Editing an antibody Fv against a plant protein

The target is the water stress and hypersensitive response domain-containing protein from Mesangiospermae.

Target sequence (residues unprefixed): MTTSLLDKAKEFVVDKLAGVPKPEGSVTDVDLKDVNTDSVEYLAKVSVTNPYDHGIPICDISFTFHSAGREIANGKVPDPGSLKAKDMTVLDIPVLVPYSILLNLARDVGADWDIDYELKIGLTIDLPIVGDITIPISSKGEIKLPTFTDIF

Starting Fv (heavy chain H:, light chain L:, each numbered sequentially): VH: EVQLVQSGAEVKKPGESLKISCKGSGYTLTLAKYGWVRQMPGKGLEWMGDIITEDSSTTYSEKFKVQVTISADKSISTAYLQWSSLKASDTAMYYCARLDPPPRKDNDNVKLYWGQGTLVTVSS VL: DIVMTQTPLSLSVTPGQPASISCRSSQSLLDSDGDNNLHWYLQKPGQSPQLLIYKASNRYSGVPDRFSGSGSGTDFTLKISRVEAEDVGVYYCSQRVTKSATFGQGTKVEIK

All structures and effects on binding are computed estimates that no experiment has tested.

1. Q: In CDR-H1, H:T28 only grazes target T37. What verdict would you give H:T28->R for binding the target? A: Neutral; predicted binding is about flat. The arginine forms a salt bridge with D34 and hydrogen bonds with V35 and T37. The cost of ordering and desolvating a long, charged side chain may cancel these gains. The starting design stays.

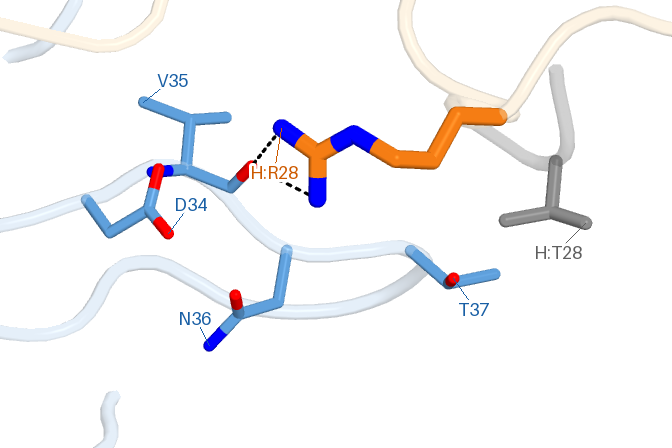
H:T28->R beside target D34, V35 and T37, with the old side chain gray, the new one orange and target residues blue. Throughout, dashed lines are the polar contacts of just the one model drawn; the text goes by what most predictions agree on, which may be fewer bonds.

2. Q: In CDR-H3, H:L99 rests against F148 and F152, while H:P103 hardly reaches D34 and V35. If you tried H:L99->I with H:P103->F, what outcome would you anticipate? A: A large predicted improvement. H:I99 adds I151, and H:F103 settles against V35, V40, Y99 and P146. Covering this hydrophobic patch plausibly helps, though the two edits' shares cannot be separated. Both are carried forward.

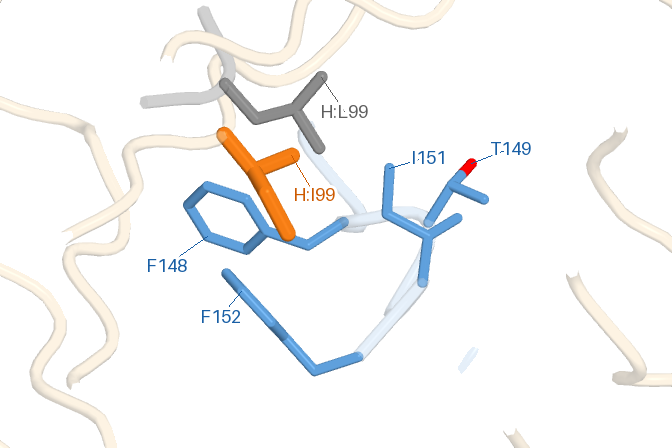
H:L99->I with target F148, I151 and F152.

3. Q: In CDR-H1, H:Y27 brushes V35 and N36, and H:L31 lies against Y99, L103, P146 and F148. Does H:Y27->L with H:L31->V favour binding or disfavour it? A: It strongly disfavours it in the model, compared with the best design so far. H:L27 makes no lasting contact, and H:V31 keeps only Y99. Valine is probably too short to span the patch, although either edit could contribute. Neither is kept.

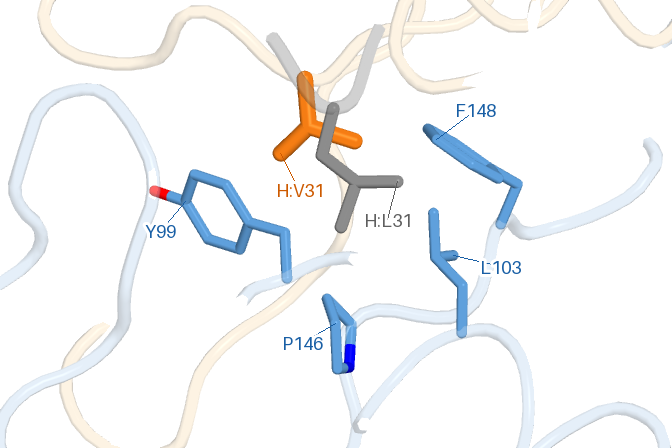
H:L31->V with target Y99, L103, P146 and F148.

4. Q: H:P101 in CDR-H3 sits against P146 and F148. What is your verdict on H:P101->F? A: Very unfavourable; predicted binding falls sharply. The variant cannot be placed reliably on the target, so its contacts are unknown. Proline may shape the loop or fit a space too tight for phenylalanine. The edit is dropped.

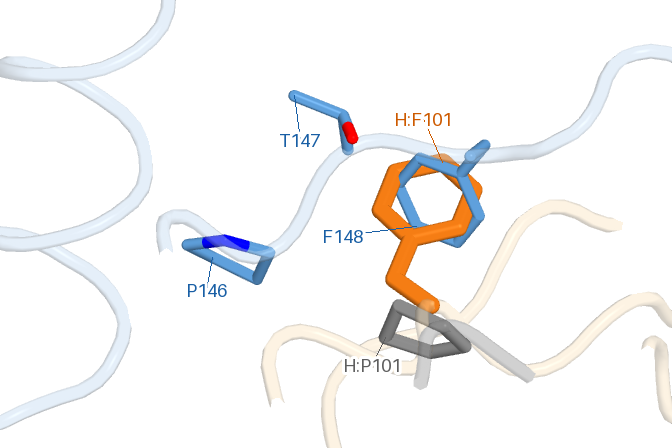
H:P101->F overlaid on the earlier design's pose, with target P146, T147 and F148.

5. Q: H:S57 in CDR-H2 hydrogen-bonds to R107. What would you anticipate from H:S57->D? A: An improvement in predicted binding. The aspartate lies against R107 and forms a salt bridge, while H:Y27 gains a hydrogen bond to the T37 backbone. A negative charge likely suits this arginine better than a neutral hydroxyl does. The edit joins the best design so far.

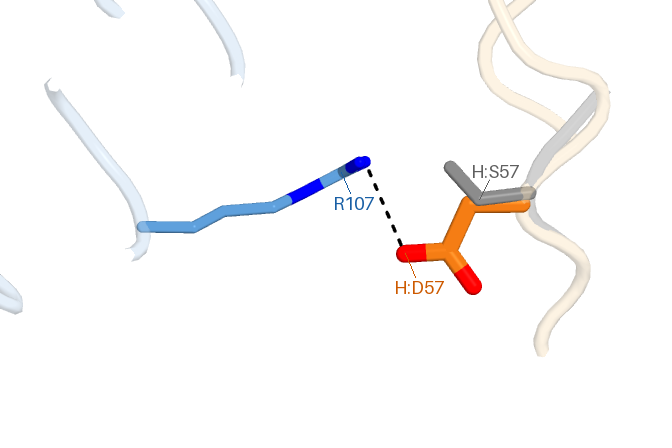
H:S57->D with target R107.

6. Q: H:T28 skims T37, H:F103 covers V35, V40, Y99 and P146, and L:N37 in CDR-L1 has no stable contact. Do H:T28->I, H:F103->P and L:N37->Y together favour binding or disfavour it? A: They are predicted to disfavour it strongly. H:I28 still only skims T37 and L:Y37 meets D150, but H:P103 merely brushes L32 and V35. Uncovering the hydrophobic patch is the likeliest cause, though it is not tested alone. All three are discarded.

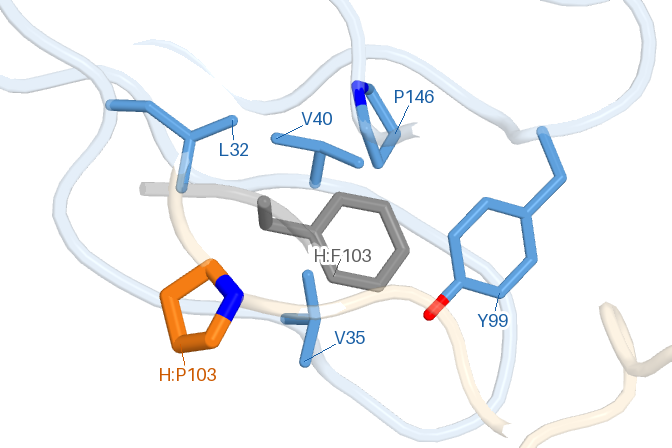
H:F103->P with target L32, V35, V40, Y99 and P146.

7. Q: H:L31 contacts Y99, L103 and F148. What verdict would you give H:L31->H? A: Unfavourable; modelled binding goes far down. Histidine retains only Y99. H:Y27 also loses its hydrogen bonds to the target backbone, and H:K33 its salt bridge with D150. A polar ring seems a poor substitute for leucine on this nonpolar surface, and leucine stays.

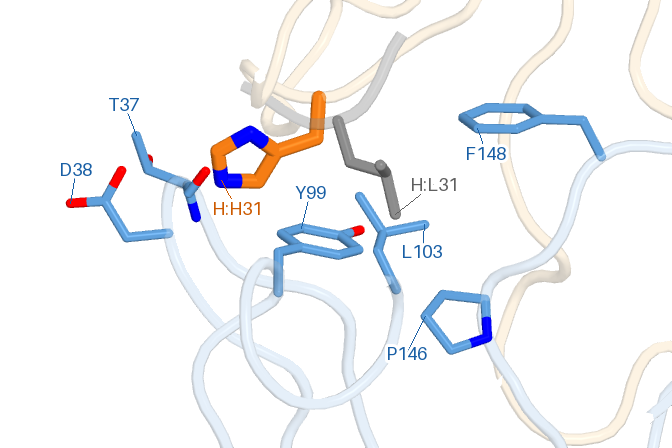
H:L31->H with target Y99, L103, P146 and F148.

8. Q: H:F103 nestles among V35, V40, Y99 and P146. If you tried H:F103->W, what would you expect? A: A decline in predicted binding. Tryptophan touches the same residues, but H:Y27 loses its hydrogen bond to the T37 backbone. The bigger ring may nudge CDR-H1 out of place without reaching anything new. Phenylalanine is retained.

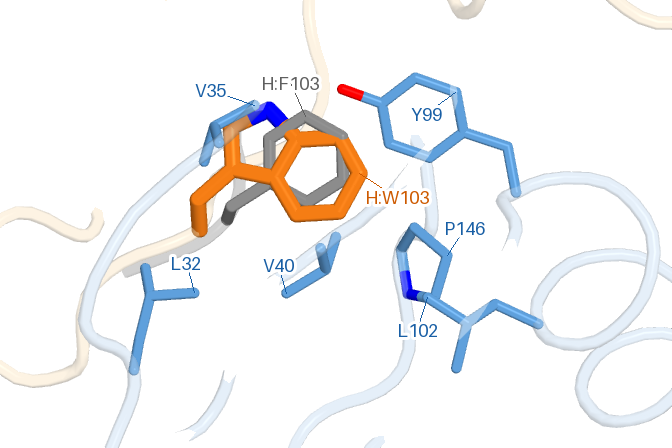
H:F103->W with target V35, V40, Y99 and P146.

9. Q: H:E54 in CDR-H2 lies along Y99, S100 and L103 and hydrogen-bonds to the S100 backbone. H:P102 grazes P146 and T147, while L:H39 touches I151 and bonds to the D150 backbone. Does combining H:E54->F, H:P102->L and L:H39->N favour binding or disfavour it? A: It disfavours predicted binding. H:L102 gains W113 and a backbone hydrogen bond with T147. However, H:F54 loses the S100 bond, L:N39 bonds to I151 instead of D150, and the salt bridge from H:K33 to D150 disappears. These polar losses may outweigh the gains. None of the edits is kept.

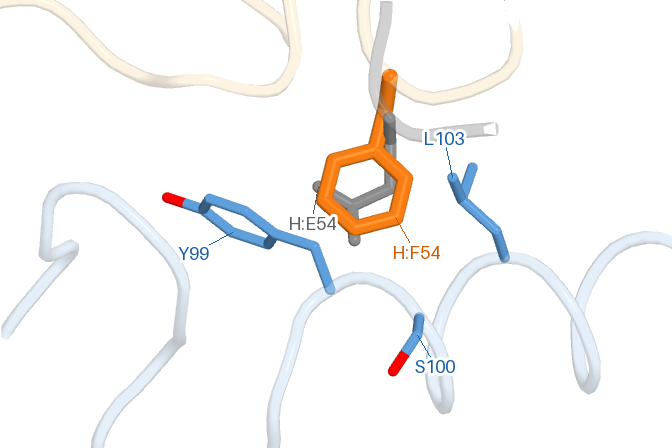
H:E54->F with target Y99, S100 and L103.

10. Q: H:L31 rests on Y99, L103 and F148, and framework residue L:Y54 lightly touches I151. How would you judge H:L31->F with L:Y54->N? A: Very unfavourable; computed binding drops steeply. H:F31 keeps leucine's partners and adds P146, while L:N54 only grazes T149 and I151. Yet H:Y27 and H:T30 lose hydrogen bonds to the backbone around V35 and T37, suggesting that the bulkier ring displaces CDR-H1. The light-chain edit may also contribute, and both are dropped.

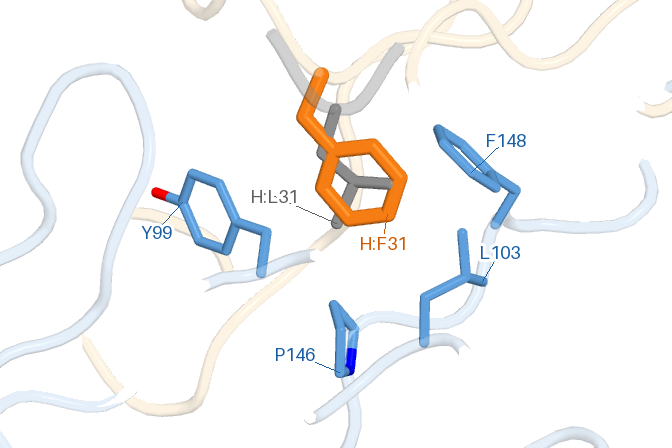
H:L31->F with target Y99, L103, P146 and F148.

11. Q: H:I99 contacts F148, I151 and F152, H:P102 scarcely meets P146 and T147, and L:K99 in CDR-L3 has no persistent contact. What would you anticipate from H:I99->L, H:P102->I and L:K99->D? A: A predicted improvement. H:I102 leans on W113 and makes a backbone-to-backbone hydrogen bond with T147. H:L99 gives up I151, and L:D99 finds no steady partner. Replacing proline frees a backbone NH and lets the loop adjust, which may explain the gain, but no edit is isolated. All three enter the best design so far.

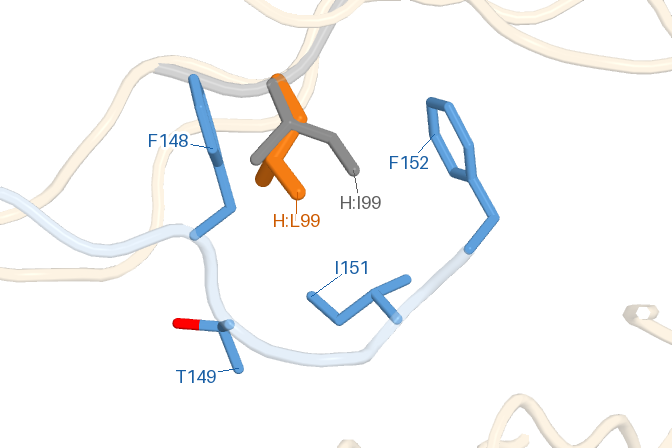
H:I99->L with target F148, I151 and F152.

12. Q: L:R96 in CDR-L3 touches F152 and hydrogen-bonds to its backbone. Does L:R96->I favour binding or disfavour it? A: Neither, the prediction suggests. Isoleucine loses the bond but lies against D150, I151 and F152, so broader packing may make up for the lost polar contact. Arginine stays.

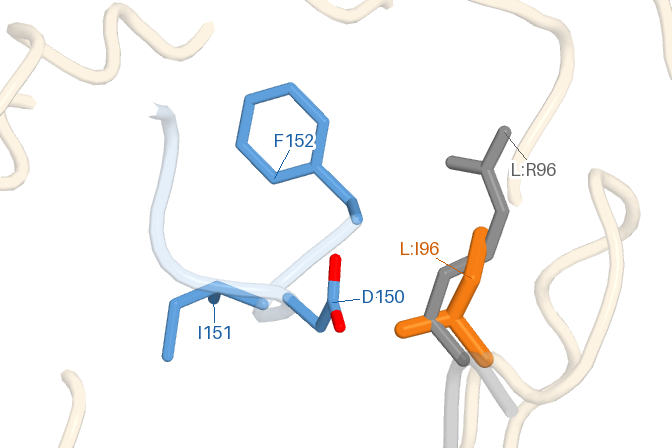
L:R96->I with target D150, I151 and F152.

13. Q: H:A97, at the base of CDR-H3, touches F152. What verdict would you give H:A97->I? A: Neutral; expected binding is essentially level. Isoleucine also touches F152, and H:L112 picks up I151. There appears to be room for a larger side chain here, but little reward. The edit is not carried forward.

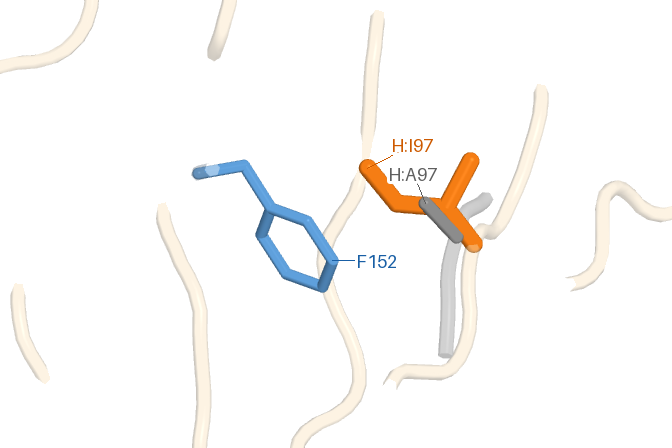
H:A97->I with target F152.

14. Q: H:L99 meets F148 and F152, H:I102 and H:K105 both touch W113, and H:I102 bonds with the T147 backbone. If you tried H:L99->I, H:I102->P and H:K105->P, what would you expect? A: A decline in modelled binding. H:I99 adds I151 and H:P105 shifts to K144, while H:P102 only grazes T147. Losing the W113 packing and the backbone bond is a plausible cause, though the edits act together. The best design so far is unchanged.

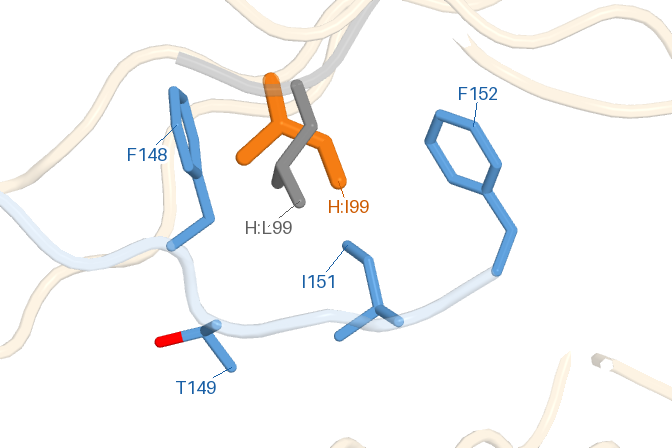
H:L99->I with target F148, T149, I151 and F152.

15. Q: H:E54 contacts Y99, S100 and L103, and H:F103 covers V35, V40, Y99 and P146. H:E54 and L:R96 hydrogen-bond to the backbones of S100 and F152, respectively. Do H:E54->Q, H:F103->L and L:R96->K favour binding or disfavour it? A: They disfavour it in the model. H:Q54 keeps only target L103, H:L103 misses V40 and Y99, and L:K96 rests along D150 to F152. Both hydrogen bonds are gone. Thinner packing around Y99 may be part of the cost, and all three edits are set aside.

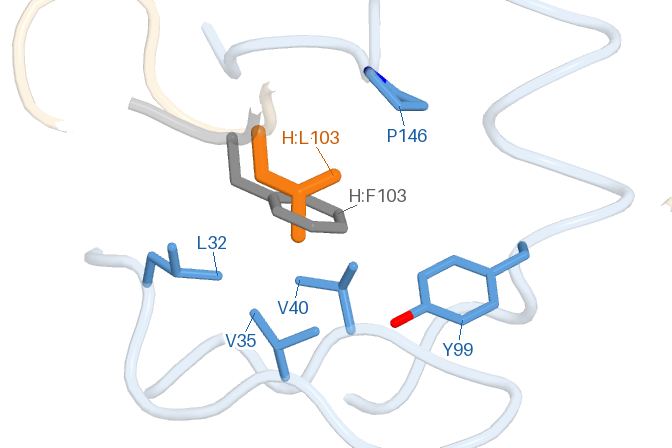
H:F103->L with target V35, V40, Y99 and P146.

16. Q: H:I102 engages W113 and T147, next to H:F103 on V35, V40, Y99 and P146. What is your verdict on H:I102->P with H:F103->P? A: Strongly unfavourable; predicted binding goes far down. The prolines only brush T147, L32 and V35, and H:Y27 loses its hydrogen bonds to V35 and T37. Stripping these CDR-H3 contacts probably loosens CDR-H1 as well. Neither edit is kept.

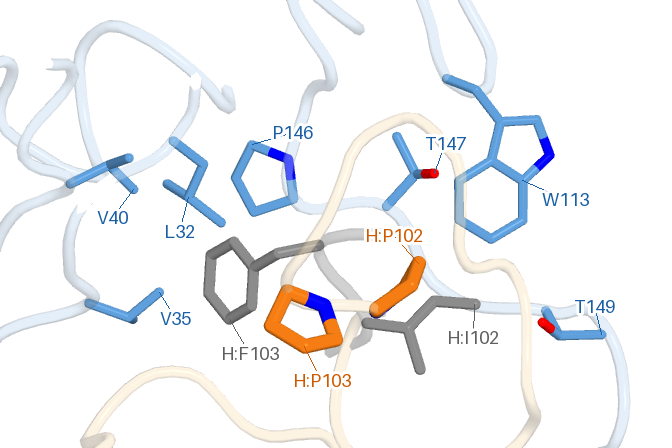
H:F103->P and H:I102->P with target V35, V40, W113, P146 and T147.

The best design overall comes from trial 11 and is predicted to bind far better than the start. It carries H:S57->D, H:P102->I, H:P103->F and L:K99->D, with H:L99 back to its original leucine.

Final sequence: VH: EVQLVQSGAEVKKPGESLKISCKGSGYTLTLAKYGWVRQMPGKGLEWMGDIITEDSDTTYSEKFKVQVTISADKSISTAYLQWSSLKASDTAMYYCARLDPIFRKDNDNVKLYWGQGTLVTVSS VL: DIVMTQTPLSLSVTPGQPASISCRSSQSLLDSDGDNNLHWYLQKPGQSPQLLIYKASNRYSGVPDRFSGSGSGTDFTLKISRVEAEDVGVYYCSQRVTDSATFGQGTKVEIK

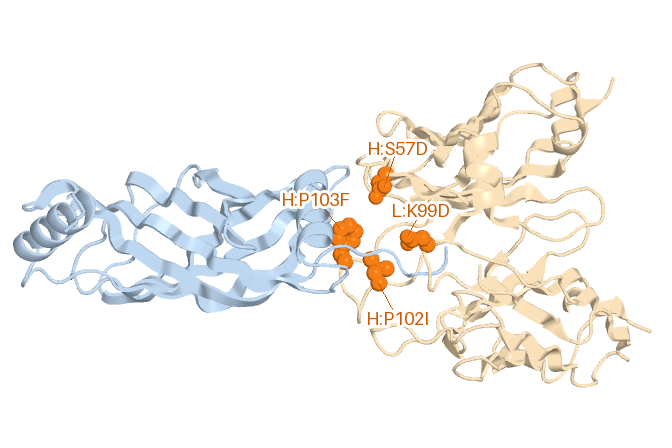
The whole final complex, with the target pale blue, the binder pale orange and side chains that differ from the start as orange spheres.

The predictions favour a binder that covers the target's hydrophobic surface with closely fitted side chains. That means leucine at H:31 against Y99, L103 and F148, proline at H:101 against F148, and phenylalanine at H:103 against V35, V40, Y99 and P146. An aliphatic residue such as isoleucine at H:102 appears useful for reaching W113 and pairing with the T147 backbone, although it is only tested alongside other edits.

Around this core, the predictions favour aspartate at H:57 facing R107, and seem to reward keeping the hydrogen bonds from H:Y27, H:T30 and H:E54 to the target backbone. The target's terminal F152 is held by a group that includes H:K33, H:A97, H:L99 and L:R96, where isoleucine at H:97 or L:96 is tolerated without clear gain.

They argue against histidine at H:31, phenylalanine at H:101 and tryptophan at H:103. Combined edits also cast doubt on valine or phenylalanine at H:31, leucine at H:103, and proline at H:102 or H:103. An added contact alone does not ensure better predicted binding, especially when neighbouring hydrogen bonds are lost.